# Reviewing an antibody interface on a DUF1232 protein

The antibody Fv covers a mostly helical surface of a DUF1232 domain-containing protein from Tissierellia. This surface joins the target's basic N-terminal region to a stretch near its C-terminus, where hydrophobic side chains give way to charged ones.

Target sequence: MKIQPRRILYNLKTKAVEYYNNPQKLKALLESTNLTIKDNTQLANLIEDIQAMVSLVMDYTKKRYRSVSKTTIITIIAGLLYLVNPMDLIPDFFVGGFIYDAAVIGYVLTSIKDELDRYKEWKQI

Starting Fv: VH: EVKLLESGGGLVQPGGSQKLSCAASGFTFKDYLMSWVRQAPGKGLEWIGEILFTDSYINYTPSLKDKFIISRDNAKNTLYLQMSKVRSEDTALYYCARIHKDGMDYWGQGTTLTVSS VL: DIVMTQAAFSNPVTLGTSASISCRSSKSLTLSDGNTSLYWYLQKPGQSPQLLIYQLSNRASGVPDRFSSSGSGTDFTLRISRVEAEDVGVYYCAQAIQEPVTFGGGTKLEIK

The predicted pose of the binder on its target:
């Protein structure tokens, strides 16, 4: 079976909508993301961007930053959901699992680059 | 101004190999996914594949993945396409493109590969 | 693979009038967040393709507002109001919902 990161990301958007609508689940996801990237050398090039995405979602949920679409937030949540629990999706990915984590996060970052850049400027990071 | 410039095309014998280059400027190359697309004479567009921020994951059209290798050098702002075992049907204009919002927002002028009969 | 289908030619149009170009996909391009993974490219004679429309209805930078795109599910239309001579070329639709990315065969817009 061929791993398709684009398809994986888009399929996760339904679950991401559930988290978007549930503050407790979303908070837990953000906490789990921070734990997942801690000391992760395979994601080192992406850690700052993942942290920025977590920060953006947190500022959004606290209504400190709302200049971003619902679609952008859902896309970020979908990527974080994969990152935290990739075993739900692909039984044989484990051999090269972090390669596919980087791919899914890469597609998220490409999708939201403008929005994330604007957020970083607003946040002064 | 975003600029992409392909090079390395030319005449190649059947069964041969060729490496195409795409020089990028006017944007932070390492922050963008990149793609190769080709167009045979008088034909439409065919996606070859795309590469993430590094060589960590490369996505190919399935029929091409055993012949073509996409790579990038972020220090040189350059995208590459290594082709092997070329045949006459690989004769085409080869474009590199930058990916933004999952679309190809800037394209190079292309470089022509001609596989002699 | 998702097949993108276009007619090879549009009806020739008179300058200043409207043109429409149709595209059909073999699978729905609508994502669960409501976005649609549908793209339009223009290739003018002797030139590289250029992005016109991304994600169904968004115009790329520098694209005039006389270009618009609509549709849903599997049926899509690019509309060009007030066609100008510079609009001549081949229009390609494409999907990026799944790998591989695929293009339609292209529709040639001609001026009467």
């Amino acid at each position: 079976m061929k791993i398709q990161p684009r398809r994986i990301l888009y399929n996760l958007k339904t679950k991401a909508v559930e988290y978007y609508n549930n503050p407790q689940k979303l908070k837990a996801l953000l906490e789990s993301t921070n734990l997942t990237i801690k000391d992760n050398t395979q994601l080192a090039n992406l850690i700052e961007d993942i942290q920025a995405m977590v920060s953006l979602v947190m500022d959004y949920t606290k209504k400190r930053y709302r200049s971003v679409s619902k679609t952008t937030i859902i896309t970020i949540i979908a990527g974080l959901l994969y990152l935290v629990n990739p075993m739900d999706l692909i039984p044989d990915f484990f051999v090269g699992g972090f390669i596919y984590d980087a791919a899914v996060i890469g597609y998220v970052l490409t999708s939201i680059k403008d929005e994330l850049d604007r957020y970083k400027e607003w946040k002064q990071i | 101004e975003v600029k992409l410039l392909e090079s390395g095309g030319g005449l190649v014998q059947p069964g041969g190999s060729q490496k195409l280059s795409c020089a990028a400027s006017g944007f932070t190359f390492k922050d963008y996914l990149m793609s190769w697309v080709r167009q045979a004479p008088g034909k439409g567009l065919e996606w070859i594949g795309e590469i993430l921020f590094t060589d960590s994951y490369i996505n190919y059209t399935p029929s091409l993945k055993d012949k073509f290798i996409i790579s990038r050098d972020n220090a040189k702002n350059t995208l590459y396409l290594q082709m092997s075992k070329v045949r006459s049907e690989d004769t085409a204009l080869y474009y590199c493109a930058r990916i933004h919002k999952d679309g190809m927002d800037y394209w190079g002028q292309g470089t022509t590969l001609t596989v002699s009969s | 693979d998702i097949v993108m289908t276009q007619a090879a030619f549009s009806n020739p149009v008179t300058l200043g009038t409207s043109a429409s170009i149709s595209c059909r996909s073999s699978k729905s391009l609508t994502l669960s967040d409501g976005n649609t993974s549908l793209y339009w490219y223009l290739q003018k004679p002797g030139q590289s393709p250029q992005l016109l429309i991304y994600q169904l209805s968004n115009r790329a930078s520098g694209v005039p507002d006389r270009f618009s795109s609509s549709g849903s599910g599997t049926d899509f239309t690019l509309r060009i109001s007030r066609v100008e001579a510079e609009d001549v070329g081949v229009y390609y639709c494409a999907q990026a919902i799944q790998e591989p990315v695929t293009f339609g065969g292209g529709t040639k817009l001609e001026i009467k």

HC and LC mark the binder's heavy and light chains, each numbered sequentially. Every structure and every change in binding described here is a computational estimate, with no measurement behind it. Each variant is built on and compared with the template, the best design up to that point.

## 1. HC Y57→F and LC L31→F

With HC Y57→F and LC L31→F, predicted binding is improved. In CDR-H2, removing the hydroxyl costs a hydrogen bond to the target's I3 backbone, but the ring keeps its contacts with P5, Y100 and A103 and now also rests against I3 and Y107. In CDR-L1, LC F31 reaches target K13 as well as Y10.

Broader nonpolar contact may outweigh the lost hydrogen bonds, which include those from HC K101 to target S111 and HC D102 to target Y10. Neither mutation can be credited alone, and both enter the template.

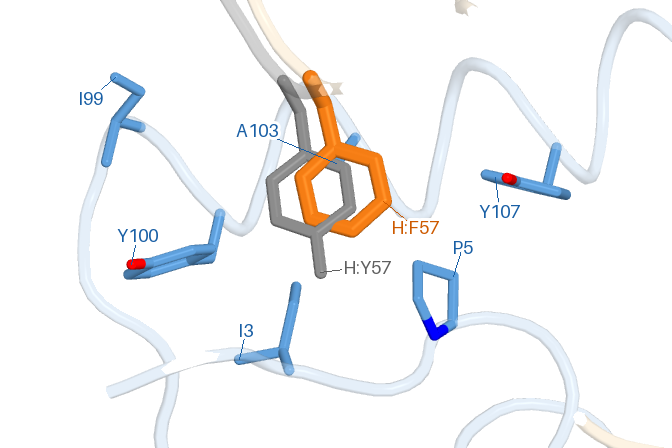
HC Y57→F beside target I3, P5, Y100, A103 and Y107, with the old side chain gray, the new one orange and target residues blue. Each close-up shows one of several predicted models, with close polar atoms joined by dashes; only those that persist from model to model count as bonds in the text.

## 2. HC F57→Y, LC F31→Y and LC E99→Y

The variant carrying HC F57→Y, LC F31→Y and LC E99→Y ranks far lower and has no reliable docking pose. In the template, LC E99 hydrogen-bonds to the backbone of target R6 and R7, an arrangement that a bulky tyrosine may disrupt. HC Y57 was accommodated in the starting design, so its return seems unlikely to explain the whole loss.

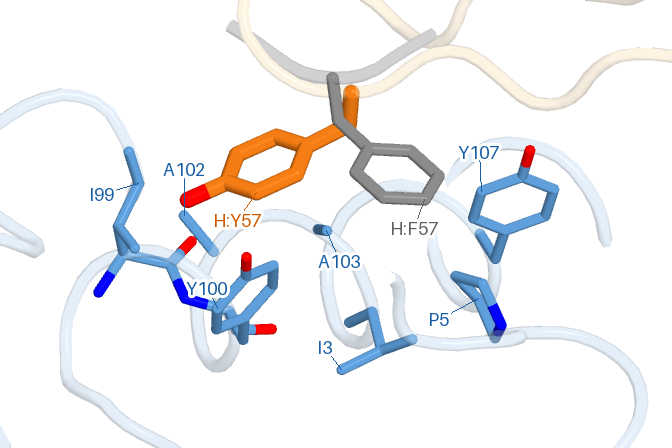
HC F57→Y, overlaid on the template's pose, near target I3, P5, A103 and Y107.

## 3. HC K101→N

HC K101→N is predicted to bind much worse. The CDR-H3 lysine forms a salt bridge with target E115, and the variant cannot be placed with confidence. Asparagine is shorter and neutral, so this single mutation suggests that charge, reach or both matter here.

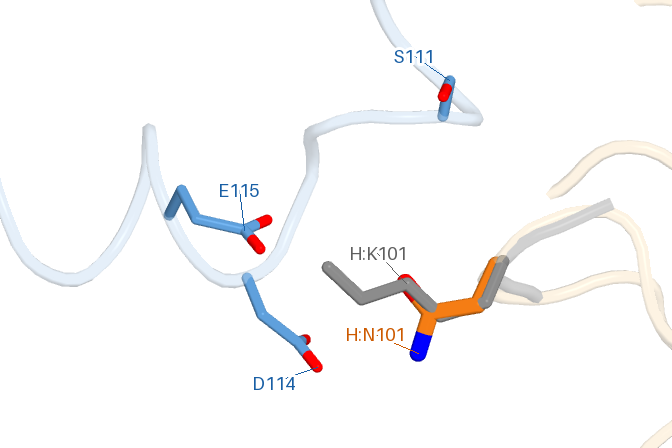
HC K101→N, overlaid on the template's pose, near target S111, D114 and E115.

## 4. HC Y32→G and HC L33→K

When HC Y32→G is paired with HC L33→K, predicted affinity decreases sharply. These CDR-H1 residues normally lie against the target, HC Y32 on K113 and HC L33 on Y107 and T110. Glycine removes a ring, while lysine brings charge to a largely nonpolar contact. Either could explain why no dependable pose emerges.

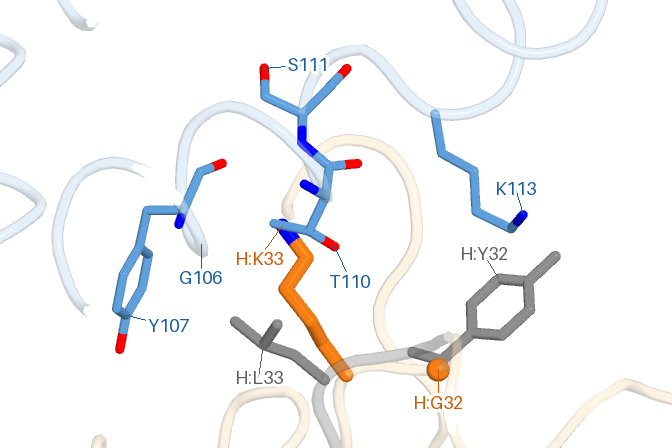
HC Y32→G and HC L33→K, overlaid on the template's pose, near target Y107, T110 and K113.

## 5. HC N59→M

HC N59→M is expected to be a much weaker binder. The asparagine hydrogen-bonds to target Y107, a role that methionine is poorly equipped to fill. The variant's placement is uncertain, but the result suggests that this tyrosine needs a polar partner here, despite the hydrophobic contacts around its ring.

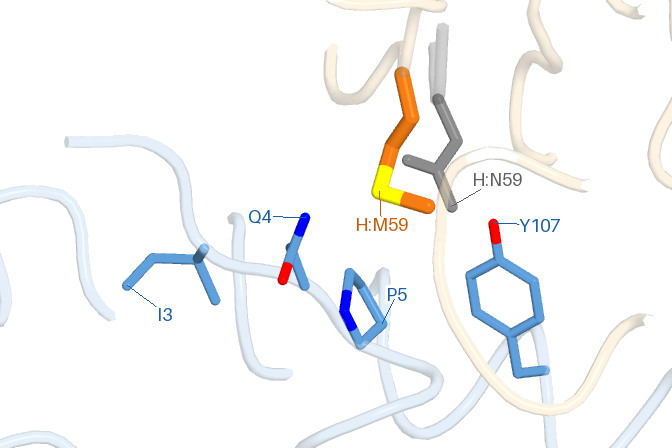
HC N59→M near target I3, Q4, P5 and Y107.

## 6. HC L33→I

After HC L33→I, predicted binding is essentially unchanged. Isoleucine touches target Y107 and T110 just as leucine does, although HC F53 loses contact with target L109. The site appears to accept either aliphatic shape, and the template keeps leucine.

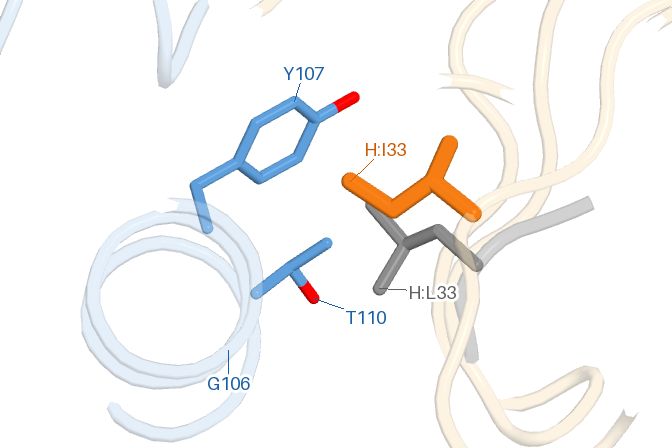
HC L33→I beside target G106, Y107 and T110.

## 7. HC Y32→R, HC F57→W and HC N59→Y

Combining HC Y32→R, HC F57→W and HC N59→Y gives a variant that ranks much lower, without a trustworthy pose. Arginine would put positive charge beside target K113. The larger rings at HC 57 and 59 could crowd target Y107 and disturb the hydrogen bond it shares with HC N59. These possible causes cannot be separated.

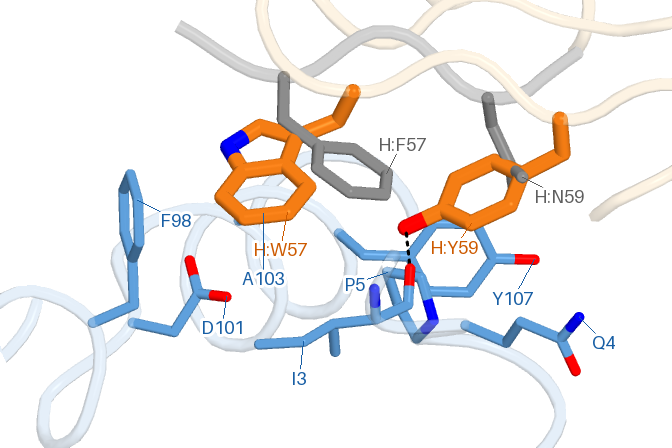
HC F57→W and HC N59→Y near target I3, P5, A103 and Y107.

## 8. HC F53→W and HC D102→S

For HC F53→W with HC D102→S, predicted binding is greatly reduced. The template's HC F53 sits against target G106 and L109, where tryptophan may be too large. Serine also removes the charge that lets HC D102 form a salt bridge with target R6. With the binding geometry unresolved, both explanations remain tentative.

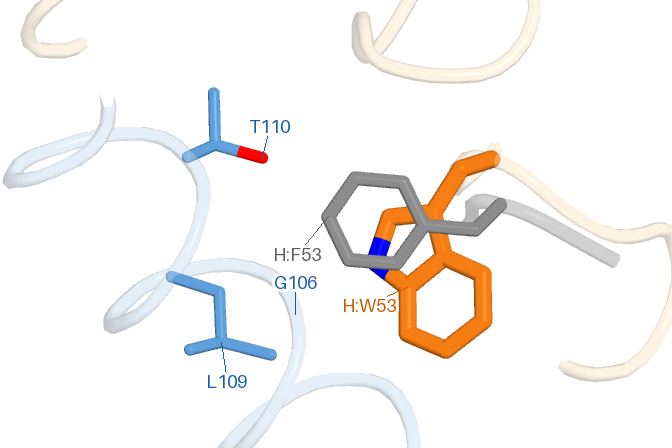
HC F53→W near target G106, L109 and T110.

## 9. LC I97→M

Predicted affinity increases with LC I97→M. Both residues contact target Y10 from CDR-L3, and the flexible, sulfur-containing methionine may fit the aromatic ring better. Elsewhere, HC D102 gains a hydrogen bond to target S111 and bonds to target R6 through its own backbone. The benefit may therefore be partly indirect, since the mutated position gains no new partner. LC M97 joins the template.

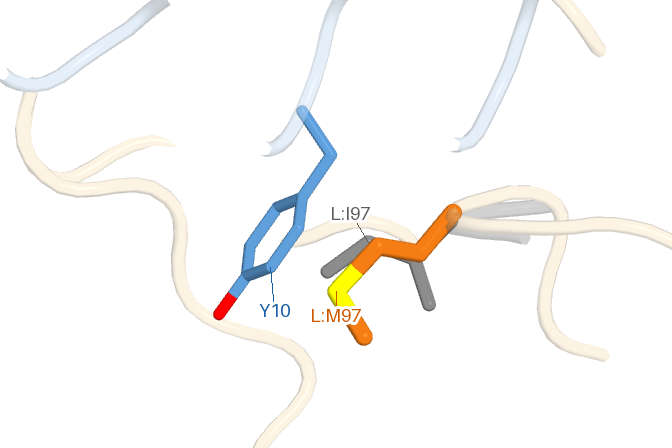
LC I97→M beside target Y10.

## 10. HC D31→I, HC L52→F and LC D33→E

Together, HC D31→I, HC L52→F and LC D33→E are predicted to bind far worse, and no convincing complex is modelled. Isoleucine cannot keep the salt bridge from HC D31 to target K113. Phenylalanine may overfill the space HC L52 occupies against target A103, G106 and Y107. Glutamate preserves the charge facing target K13 but lengthens the side chain. Any of these could contribute.

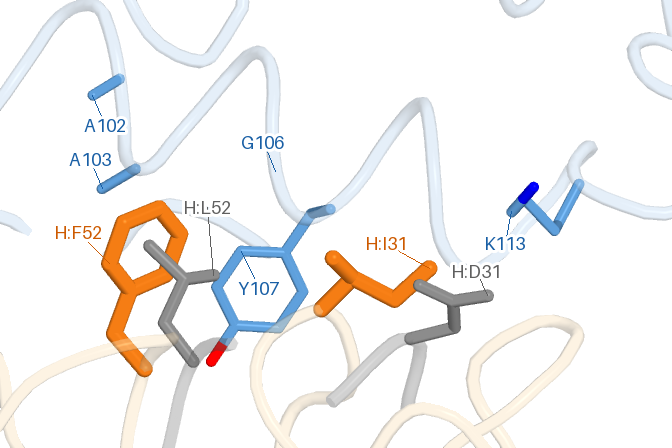
HC D31→I and HC L52→F near target A103, G106, Y107 and K113.

## 11. HC Y32→G and LC K27→M

HC Y32→G together with LC K27→M ranks far below the template. Neither new residue holds a consistent contact. HC Y32 had rested on target K113, whereas LC K27 only grazed target Y10, making the missing ring the likelier cause, though it is not isolated.

The changes also spread: HC F57 leaves target Y107, and HC D102 trades its hydrogen bonds to target R6 and S111 for a salt bridge with R6.

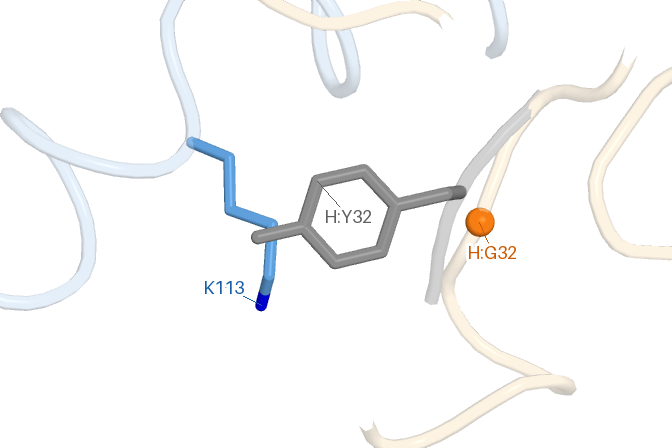
HC Y32→G beside target K113.

## 12. HC K101→G and LC F31→L

Introducing HC K101→G and LC F31→L yields what is expected to be a far weaker binder, with no well-defined pose. Glycine cannot form the salt bridge to target E115, echoing variant 3. Leucine also replaces the ring lying against target Y10 and K13, so the two mutations may share the cost.

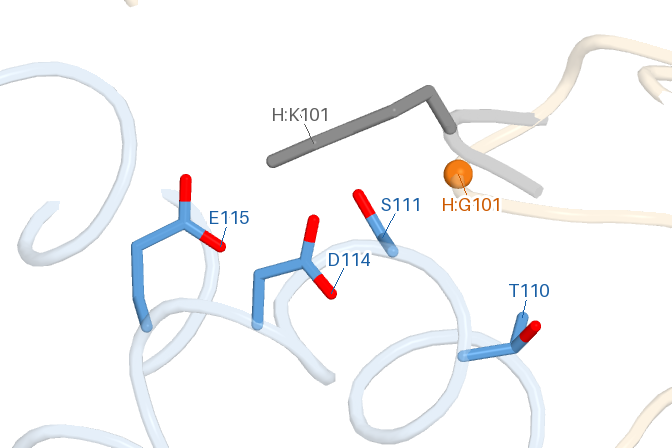
HC K101→G, overlaid on the template's pose, near target S111, D114 and E115.

## 13. HC I99→G, HC H100→W and LC Q98→D

The combination of HC I99→G, HC H100→W and LC Q98→D is predicted to bind better. LC D98 keeps glutamine's contact with target R7 and adds a salt bridge. HC W100 retains the hydrogen bond that histidine made to target D114, while HC G99 gives up only glancing contact with target R6 and T110. HC D31 also settles against target K113.

The new charge pair is an attractive explanation, but glycine might also make room for tryptophan, and no variant separates these effects. All three mutations are carried forward.

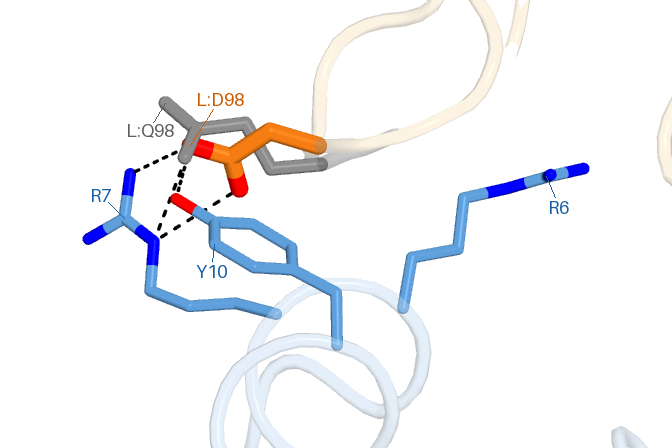
LC Q98→D beside target R6, R7 and Y10.

## 14. HC F57→V and LC S32→W

With HC F57→V and LC S32→W, predicted binding is strongly reduced and the docking becomes uncertain. Valine is probably too small to span target I3, P5, A103 and Y107. LC S32 hydrogen-bonds to both the side chain and backbone of target T14, a close polar fit that tryptophan is unlikely to reproduce.

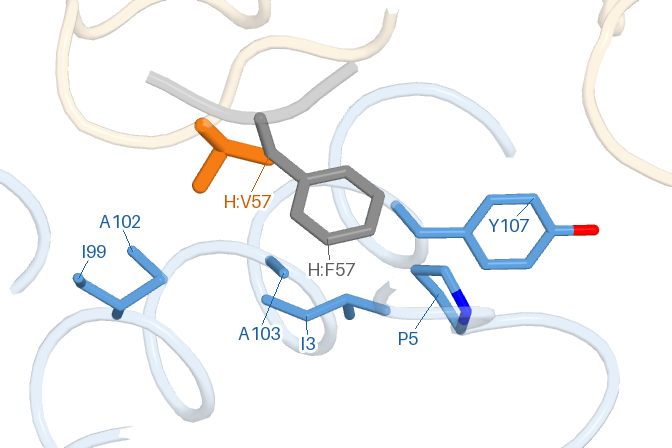
HC F57→V near target I3, P5, A103 and Y107.

## 15. HC Y32→N and LC V101→Q

HC Y32→N with LC V101→Q brings a large decrease in predicted affinity. Tyrosine and valine sit against target K113 and R6, respectively, but their polar replacements only skim those residues. HC D31 also loses its salt bridge to K113, and HC F57 loses target I3.

New interactions, including a salt bridge from HC D102 to target R6, do not compensate. The long side chains of K113 and R6 seem to benefit from nonpolar support as well as charge pairing.

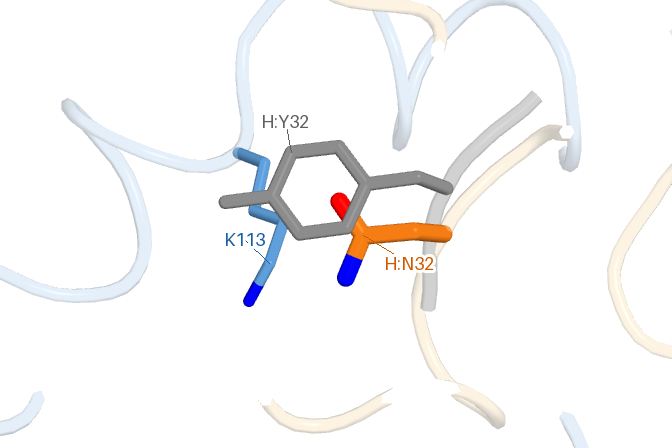
HC Y32→N beside target K113.

## What the predictions favor on this surface

The best design is variant 13, which ranks far higher than the start and has a confidently modelled interface. It carries HC Y57→F, I99→G and H100→W, together with LC L31→F, I97→M and Q98→D.

Final Fv: VH: EVKLLESGGGLVQPGGSQKLSCAASGFTFKDYLMSWVRQAPGKGLEWIGEILFTDSFINYTPSLKDKFIISRDNAKNTLYLQMSKVRSEDTALYYCARGWKDGMDYWGQGTTLTVSS VL: DIVMTQAAFSNPVTLGTSASISCRSSKSLTFSDGNTSLYWYLQKPGQSPQLLIYQLSNRASGVPDRFSSSGSGTDFTLRISRVEAEDVGVYYCAQAMDEPVTFGGGTKLEIK

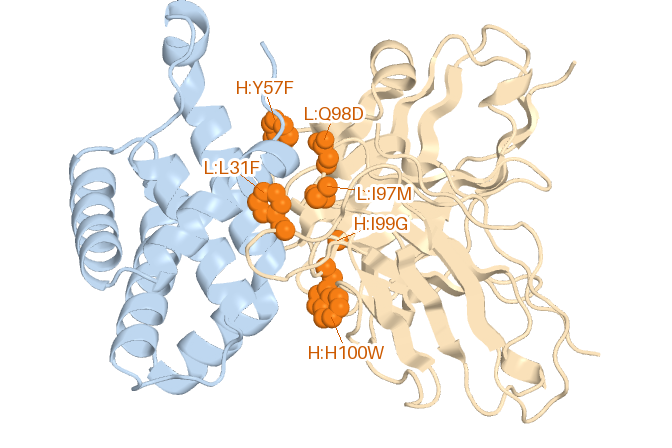
The final complex, with the target pale blue, the binder pale orange and side chains that differ from the start shown as orange spheres.

The predictions favor nonpolar cover around both central target tyrosines. Target Y107 and its neighbors take phenylalanine at HC 57, leucine at HC 52, and leucine or isoleucine at HC 33, with HC N59 and HC E50 supplying hydrogen bonds. Target Y10 is well served by LC F31 and LC M97.

Around these patches, the preferred design matches charges. Acidic HC E50, LC D98, LC D33 and HC D31 face target R6, R7, K13 and K113, respectively, while basic HC K101 meets target E115. HC W100 hydrogen-bonds to target D114, LC S32 to T14, and LC E99 to the backbone of R6 and R7.

The clearest things to avoid, each supported by a single mutation, are a short neutral replacement for HC K101 and a hydrophobic replacement for HC N59. Keeping the HC Y32 ring against target K113 also looks prudent, since every variant replacing it ranks far lower, although all carry other mutations. On similarly mixed evidence, the predictions discourage larger rings at HC 52, 53 and 57, a small side chain at HC 57, and bulk at LC 32.